The target was aspartate 1-decarboxylase, the bacterial enzyme that makes β-alanine from aspartate. The binder was a helical minibinder of 82 residues.

Target sequence: MRLKNYLSAKIHNATVTRSDLHYVGSITIDKALLELTGMEKNERVLVVNNTSGSRLETYIIEGEANSGAIEMNGAAAHLIHPGDEVIIMAFTLAEKAFEPTTILVDEENKFIRYLNERASSPVDDC

Starting binder sequence: GRLRELARKARQLLENYTGLARNILRIMRRIIKAKAKAAAGDEEGAEEVKYLQRKLRRNRKLKRETRRELIKVIQKIIKALQ

The two are predicted to dock like this:
């Protein structure tokens, strides 16, 4: 049995809304976005700052649904600041590859659409 | 203590403020490029201008909120020193 770590979900273009060193290291994510992607509280995620190229791993705390919250807590607040554009990626151990759930969000972190990352595949039909 | 905690919070808010200022400049440069595309008739350029203008307003709002919070923390520091 071989397990590989596959991308399972991704949030593109999220805008960080708050950064606060006072808390334990984590990322707070609007519950509506968690539901759209299948990400869950306490799940490990990779966060990449599109602006600076910085990246870190942390875990999810659930934010209020439809709040637009994307908050960097604890030591993560040194690397990623409010207004920064980030990509949030979740990974899953599996024996077989599967298609990840990827979403694009607007400047208020509201859902725009699902993304298809295969170049030869049709863009979503809505 | 309390003063040390306030100083730490002020430093973090200043970091956040300067990050927002940098982002605003980056967004403004992106708007210039997108406006050039729109002037050449590129509909994607025109839609990008609209998106970037909303993103700019969002970053400016966050910057104002950060500044307001920083001022409150500075006022608490000044009071604690009296």
């Amino acid at each position: 049995m071989r397990l590989k770590n596959y991308l399972s979900a991704k949030i593109h273009n999220a805008t960080v809304t708050r950064s606060d060193l006072h808390y334990v290291g984590s990322i707070t994510i609007d519950k509506a976005l968690l539901e759209l992607t299948g990400m869950e509280k306490n799940e490990r995620v990779l966060v990449v700052n599109n602006t600076s190229g910085s990246r870190l791993e942390t875990y999810i705390i659930e934010g209020e649904a439809n709040s637009g919250a994307i908050e960097m807590n604890g030591a993560a607040a040194h690397l990623i600041h409010p207004g920064d554009e980030v990509i949030i990626m979740a990974f899953t151990l599996a024996e077989k590859a599967f298609e990840p759930t990827t979403i694009l969000v607007d400047e208020e972190n509201k859902f725009i659409r699902y993304l298809n990352e295969r170049a030869s595949s049709p863009v979503d039909d809505c | 203590g309390r003063l040390r905690e306030l100083a730490r919070k002020a430093r973090q808010l200043l970091e956040n403020y300067t990050g927002l200022a940098r982002n605003i400049l980056r967004i403004m440069r992106r708007i210039i490029k997108a406006k050039a595309k729109a002037a050449a008739g590129d509909e994607e350029g025109a839609e990008e201008v609209k998106y970037l203008q909303r993103k700019l307003r969002r970053n400016r709002k966050l910057k104002r909120e950060t500044r307001r919070e920083l001022i409150k923390v500075i006022q608490k520091i000044i009071k604690a020193l009296q």

The site lay on a surface of strands and loops in the target, taking in Asn13, the stretch from Thr15 to His22, Thr51, Pro82 to Glu85, and Glu107 and Glu108. At the start, the binder's first helix rested Gln12 on target Leu21, and Asn16 and Leu20 on target Pro82. Binder Asn16 and Asn23 were hydrogen-bonded to the target's Ser19 backbone and Asp84, respectively. From the second helix, Arg54 and Lys55 formed salt bridges with target Glu107 and Glu85.

All structures and outcomes here were computed rather than measured, with each change judged by how a prediction rated the interface. Every step altered the binder and was compared with the current lead, the best design up to that point.

## Step 1: Leu20→Lys

Leu20→Lys was computed to be strongly unfavorable. Leu20, in the binder's first helix, had rested on target Pro82, and with lysine there the binder could not be placed reliably. A proline ring offers a nonpolar surface and nothing to offset a charge, which probably explains the loss.

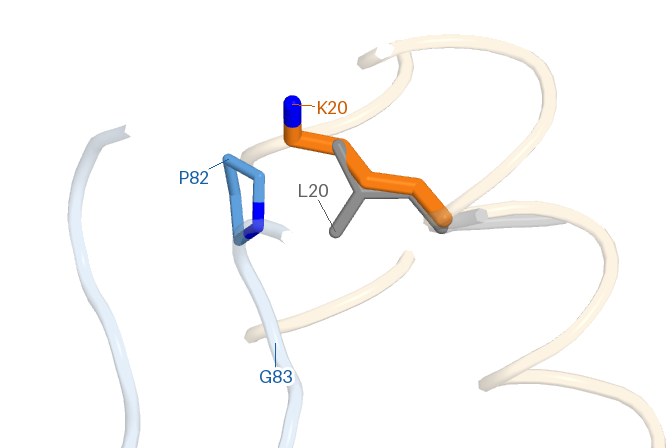
Leu20→Lys beside target Pro82 and Gly83, with the old side chain in gray, the new one in orange and target residues in blue. Here and below, any dashes link polar atoms that lie close in one sampled model; the text follows the consensus of the predictions, so the two can differ.

## Step 2: Asn16→Met/Arg54→Ile

For Asn16→Met/Arg54→Ile, the computed effect was very unfavorable. No dependable pose emerged. Methionine could not reproduce the hydrogen bond from binder Asn16 to the target's Ser19 backbone, nor isoleucine the salt bridge from Arg54 to target Glu107. Either loss may have been responsible.

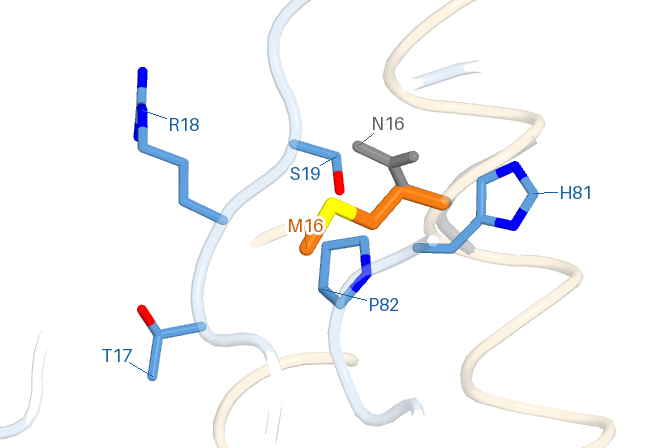
Asn16→Met laid onto the earlier design's pose, near target Arg18, Ser19 and Pro82.

## Step 3: Asn23→Arg/Arg30→Phe

Asn23→Arg/Arg30→Phe, both in the first helix, was computed to be highly unfavorable and left the docking uncertain. Binder Asn23 had been hydrogen-bonded to target Asp84, while Arg30 had no stable partner. Arginine may have been too long for the asparagine's place, though the phenylalanine could also have contributed.

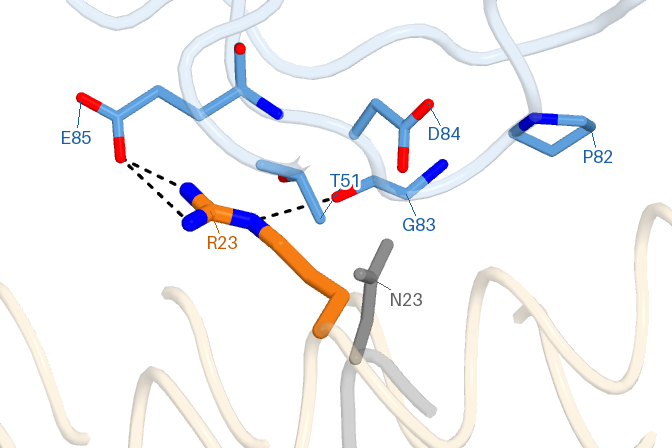
Asn23→Arg with target Pro82, Gly83, Asp84 and Glu85.

## Step 4: Arg54→Asp/Asn59→Leu

The second-helix pair Arg54→Asp/Asn59→Leu was computed to be unfavorable, and gave no trustworthy pose. Aspartate put a negative charge where arginine had paired with target Glu107, making repulsion a plausible cause. Binder Asn59 had only grazed target Gly83, and the leucine's own effect could not be separated.

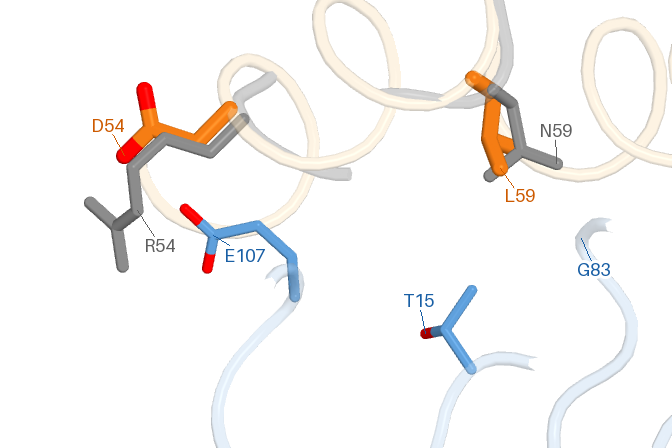
Arg54→Asp/Asn59→Leu with target Thr15, Gly83 and Glu107.

## Step 5: Leu62→His

On its own, Leu62→His was computed to be strongly unfavorable. The binder lost its defined position, although this second-helix leucine had only brushed target Val16, Thr17 and Gly83. Such light contacts did not explain so large an effect, but a polar ring may have fitted poorly there or disturbed the binder's own packing.

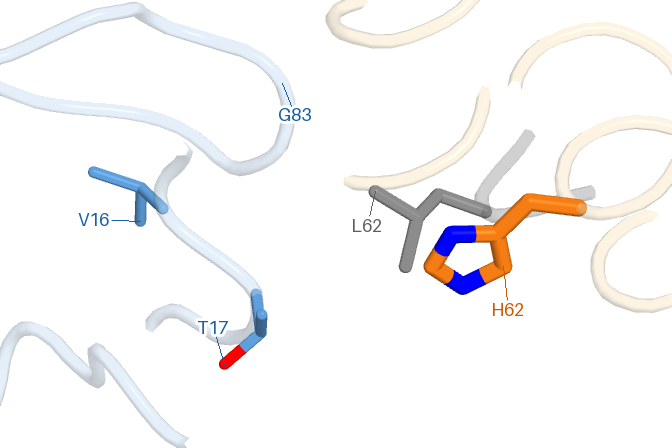
Leu62→His near target Val16, Thr17 and Gly83.

## Step 6: Arg58→Asn/Asn59→Thr

Arg58→Asn/Asn59→Thr was computed to be roughly neutral. Binder Arg58 had skimmed target Thr17 and Glu107, whereas Asn58 lay against Glu107 and hydrogen-bonded to its backbone. Thr59 made no lasting contact. Binder Asn23 and Lys55 also gained hydrogen bonds, to the target's Pro82 backbone and Thr15, yet the extra bonds brought no clear benefit. The starting design remained the current lead.

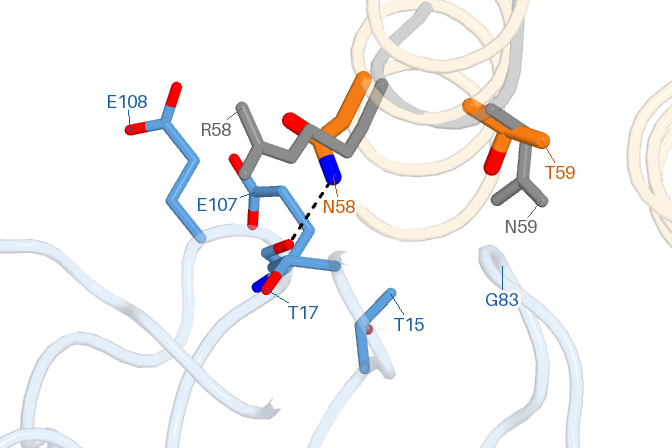
Arg58→Asn/Asn59→Thr with target Thr15, Thr17, Gly83 and Glu107.

## Step 7: Arg54→Tyr/Lys55→Phe

With Arg54→Tyr/Lys55→Phe, the computed result was very unfavorable. Uncharged rings replaced the side chains that had formed salt bridges with target Glu107 and Glu85, and the binder found no convincing placement. This acidic patch probably needed positive partners, although the step could not show which mattered more.

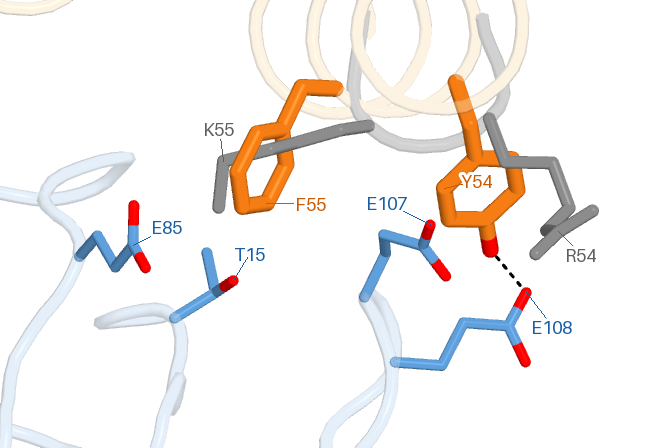
Arg54→Tyr/Lys55→Phe facing target Thr15, Glu85, Glu107 and Glu108.

## Step 8: Arg54→Asn/Asn59→Gln

Arg54→Asn/Asn59→Gln was computed to be highly unfavorable, with an unresolved pose. Asparagine is polar but lacks the reach and charge with which arginine had engaged target Glu107. That seemed a likelier cause than lengthening binder residue 59, which had scarcely met target Gly83.

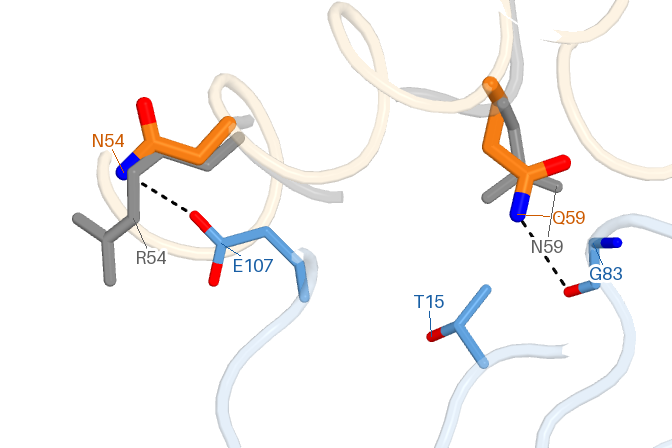
Arg54→Asn/Asn59→Gln near target Thr15, Gly83 and Glu107.

## Step 9: Arg26→Tyr/Arg54→His

The combination Arg26→Tyr/Arg54→His was computed to be strongly unfavorable. The prediction could not settle on an arrangement. Binder Arg26, in the first helix, had made only glancing contact with target Thr51. Histidine, short and mostly uncharged at neutral pH, was presumably a poor substitute in the salt bridge to target Glu107.

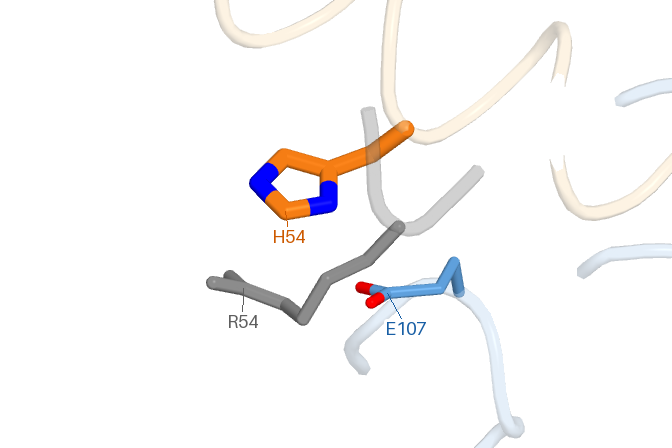
Arg54→His opposite target Glu107.

## Step 10: Arg58→Val

Arg58→Val was computed to be favorable. Where the long arginine had only skimmed target Thr17 and Glu107, valine sat against Glu107. A compact nonpolar group can cover the carbon portion of a glutamate, and here that seemed more useful than another positive charge. This variant became the current lead.

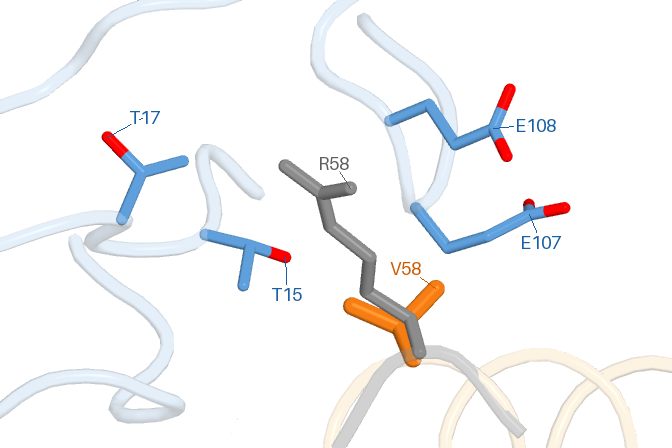
Arg58→Val among target Thr15, Thr17, Glu107 and Glu108.

## Step 11: Val58→Leu

At the same position, Val58→Leu was computed to be unfavorable. Leucine kept the contact with target Glu107 and reached Thr15 as well, so lost contact was not the explanation. The larger side chain may have crowded a space that valine fitted, and Val58 stayed.

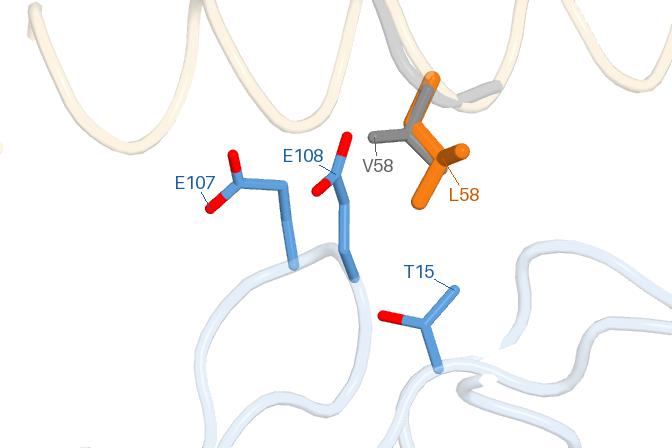
Val58→Leu with target Thr15, Glu107 and Glu108.

## Step 12: Arg26→His/Arg54→Tyr

For Arg26→His/Arg54→Tyr, the computed outcome was very unfavorable, and the binder's position became uncertain. In the current lead, Arg26 lay against target Thr51 and Arg54 still paired with target Glu107. Tyrosine could not supply that charge pairing, again casting suspicion on position 54 without isolating it.

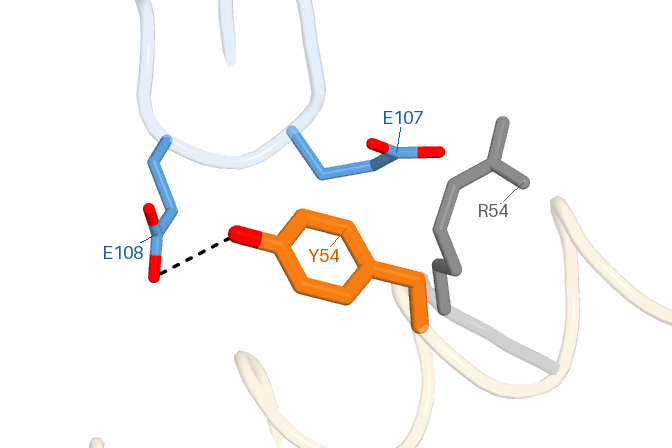
Arg54→Tyr beside target Glu107 and Glu108.

## Step 13: Leu20→Ile/Arg54→Gln

Leu20→Ile/Arg54→Gln was computed to be unfavorable. Binder Ile20 still rested on target Pro82, and Gln54 still lay along target Glu107, but the salt bridge was gone. This suggested that arginine's charge mattered beyond its packing, although isoleucine's different branching may also have cost something.

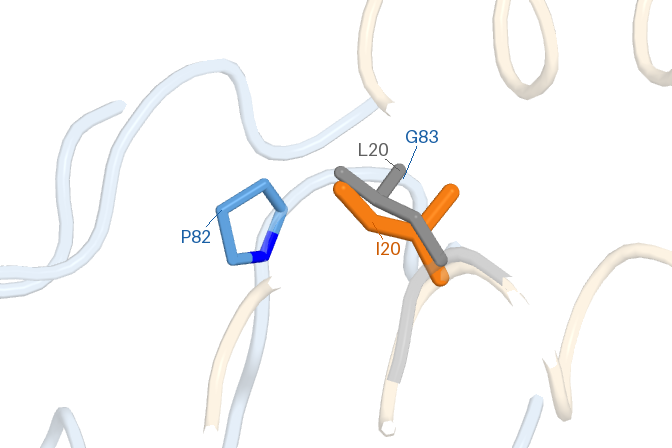
Leu20→Ile next to target Pro82 and Gly83.

## Step 14: Arg26→Val

Arg26→Val was computed to make little difference, and was not kept. Valine gave up the arginine's contact with target Thr51 and found no other partner. That contact therefore appeared dispensable, which pointed further toward position 54 in steps 9 and 12, though rings at position 26 were never tested alone.

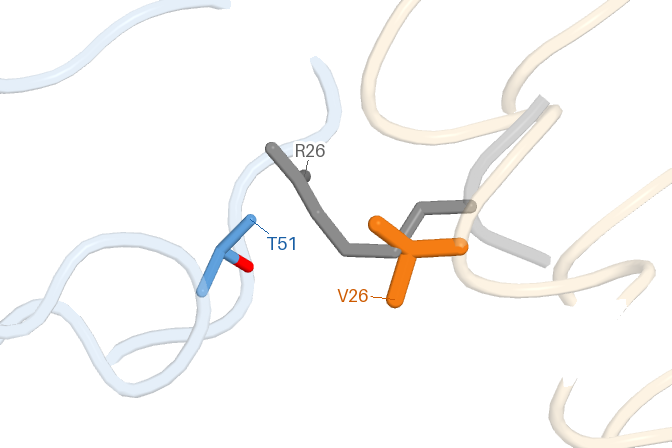
Arg26→Val near target Thr51.

## Step 15: Arg8→Met/Gln12→Asn

In the first helix, Arg8→Met/Gln12→Asn was computed to be favorable. Binder Gln12 had lain against target Asp20 and Leu21, while the shorter Asn12 stayed on Leu21 and hydrogen-bonded to its backbone. Met8 lost the arginine's contact with target His22.

Elsewhere, binder Leu62 came to rest on target Pro82, and binder Lys9 no longer sat close to the like-charged target Arg18. The new bond and the eased repulsion could both have helped, so neither change could take sole credit. Both entered the current lead.

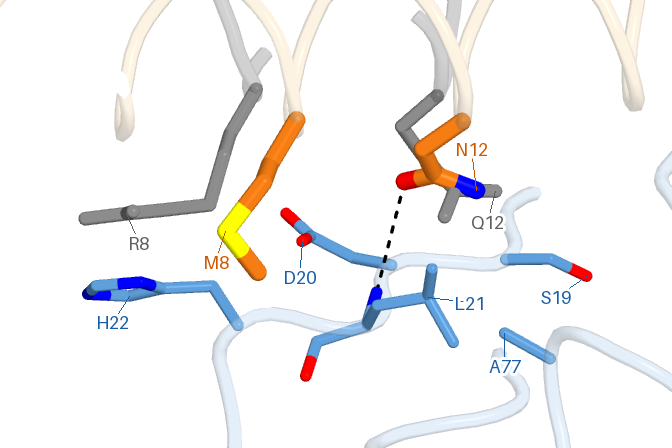
Arg8→Met/Gln12→Asn along target Ser19, Asp20, Leu21 and His22.

## Step 16: Leu20→Phe/Asn59→Leu

Leu20→Phe/Asn59→Leu was computed to be strongly favorable, and the pair was carried forward. Binder Leu20 had rested on target Pro82 alone, whereas Phe20 spread across Thr17, Pro82 and Gly83. A flat aromatic ring suits a proline and the exposed backbone of a glycine, which made it the likelier contributor. Leu59 only grazed target Thr15 and Gly83, but its share was not isolated.

Binder Met8 now met target His22, and Asn12 and Asn16 gained hydrogen bonds to target Ser19, the former through the backbone. In exchange, Asn12 stopped packing against target Leu21, Asn23 lost a bond to the target's Gly83 backbone, and Leu62 left target Pro82.

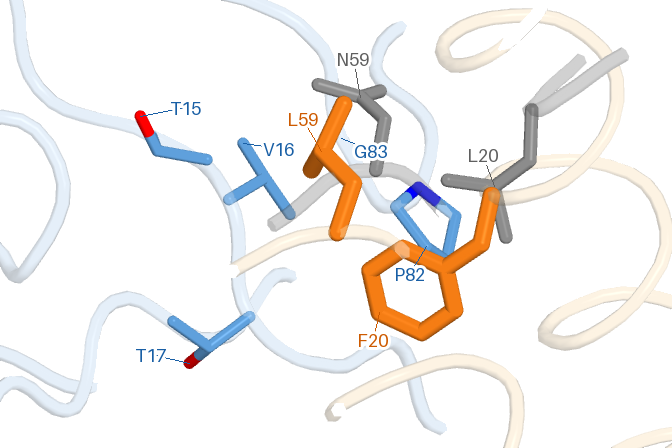
Leu20→Phe/Asn59→Leu with target Thr15, Thr17, Pro82 and Gly83.

## Step 17: Asn16→Arg/Tyr51→Leu

The computed effect of Asn16→Arg/Tyr51→Leu was very unfavorable. Binder Arg16 kept contact with target Pro82, but lost the hydrogen bonds to Ser19 and pressed a positive charge against target Arg18. In the second helix, Leu51 gave up the tyrosine's hydrogen bond to target Asn13 and its packing on Glu107.

Binder Met8 also left target His22, and Asn12 traded its bonds to the target's Ser19 and Leu21 backbone for one to His22. Both changes plausibly did harm.

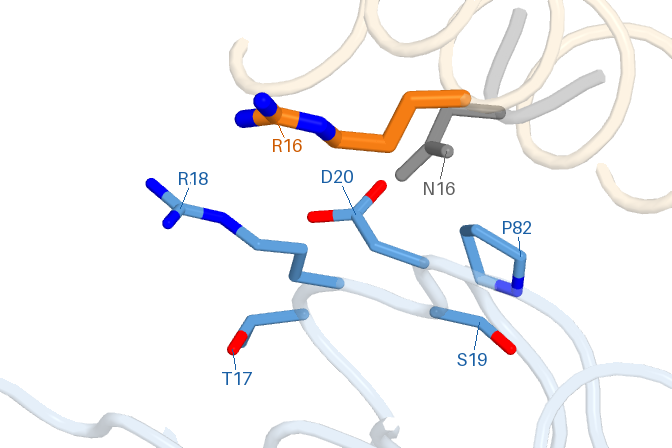
Asn16→Arg near target Arg18, Ser19 and Pro82.

## Step 18: Asn16→Glu/Leu59→Val

Asn16→Glu/Leu59→Val was computed to be unfavorable. Binder Glu16 formed a salt bridge with target Arg18 and retained the Pro82 contact and a bond to the Ser19 backbone, but lost the other bond to Ser19. Val59 no longer reached target Gly83, and binder Lys55 lost its hydrogen bond to target Thr15. The new charge pair apparently did not make up for these losses.

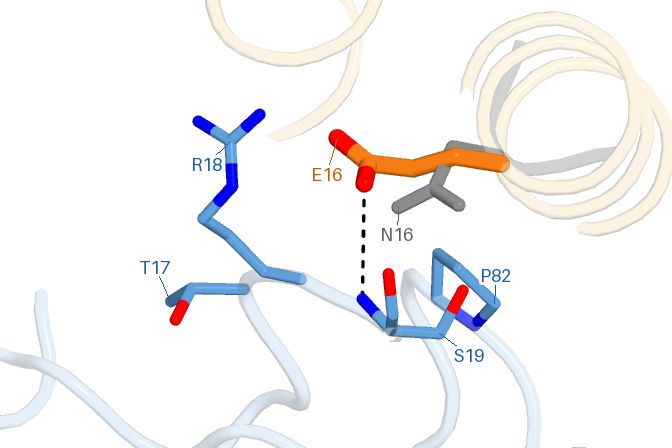
Asn16→Glu with target Arg18, Ser19 and Pro82.

## Step 19: Met8→Arg/Phe20→Leu

Met8→Arg/Phe20→Leu, which restored the starting residues at both positions, was computed to be strongly unfavorable. Arg8 touched target His22 as methionine had, but Leu20 covered only target Pro82, leaving Thr17 and Gly83. Binder Asn12 regained its packing on target Leu21, while Asn16 lost a bond to target Ser19 and Val58 lost contact with target Glu108. Since Leu59 was still present, this supported a major role for Phe20, without excluding one for Met8.

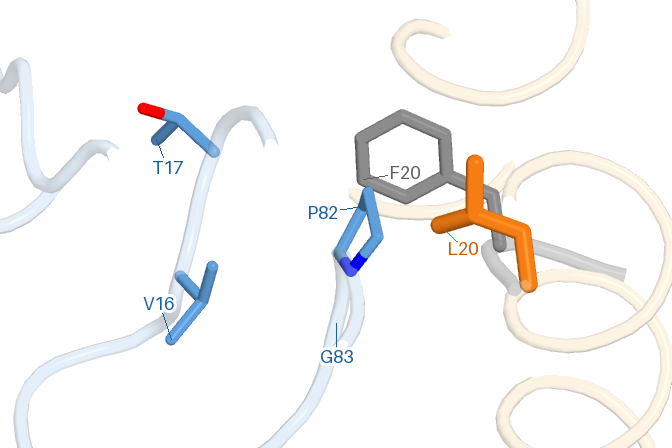
Phe20→Leu over target Thr17, Pro82 and Gly83.

## The resulting design

The best design overall came from step 16 and carried Arg8→Met/Gln12→Asn/Leu20→Phe/Arg58→Val/Asn59→Leu. Its interface was predicted with confidence and was computed to be far more favorable than the starting one.

Final binder sequence: GRLRELAMKARNLLENYTGFARNILRIMRRIIKAKAKAAAGDEEGAEEVKYLQRKLRVLRKLKRETRRELIKVIQKIIKALQ

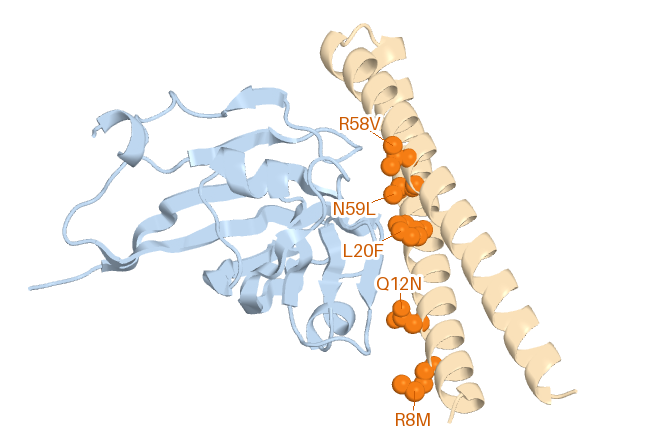
The final complex, with the target in pale blue, the binder in pale orange and the side chains that differ from the start as orange spheres.

## What the predictions favored

On the binder's first helix, the predictions favored a broad nonpolar side chain at position 20, with phenylalanine covering target Thr17, Pro82 and Gly83. Short, neutral amides flanked it. Asn12 and Asn16 bonded to the target loop and strand around Ser19 and Leu21, and Asn23 to the Pro82 backbone and Asp84. Position 26 tolerated the loss of its contact.

On the second helix, they favored positive charge facing the target's glutamates, with Arg54 at Glu107 and Lys55 at Glu85. Every variant lacking Arg54 fared worse, though each carried a second change. Position 58 did best with a small nonpolar valine against target Glu107 and Glu108. The final model also had binder Tyr51 bonded to target Asn13, Leu62 on target Thr17, and salt bridges from binder Arg30 and Glu69 to target Glu85 and Arg18.

The clearest things to avoid, each tested singly, were lysine at binder position 20, histidine at 62 and the larger leucine in place of Val58. Paired changes also argued against replacing Asn16, Asn23 or Tyr51, giving up the salt bridges of Arg54 and Lys55, or placing a positive charge beside target Arg18.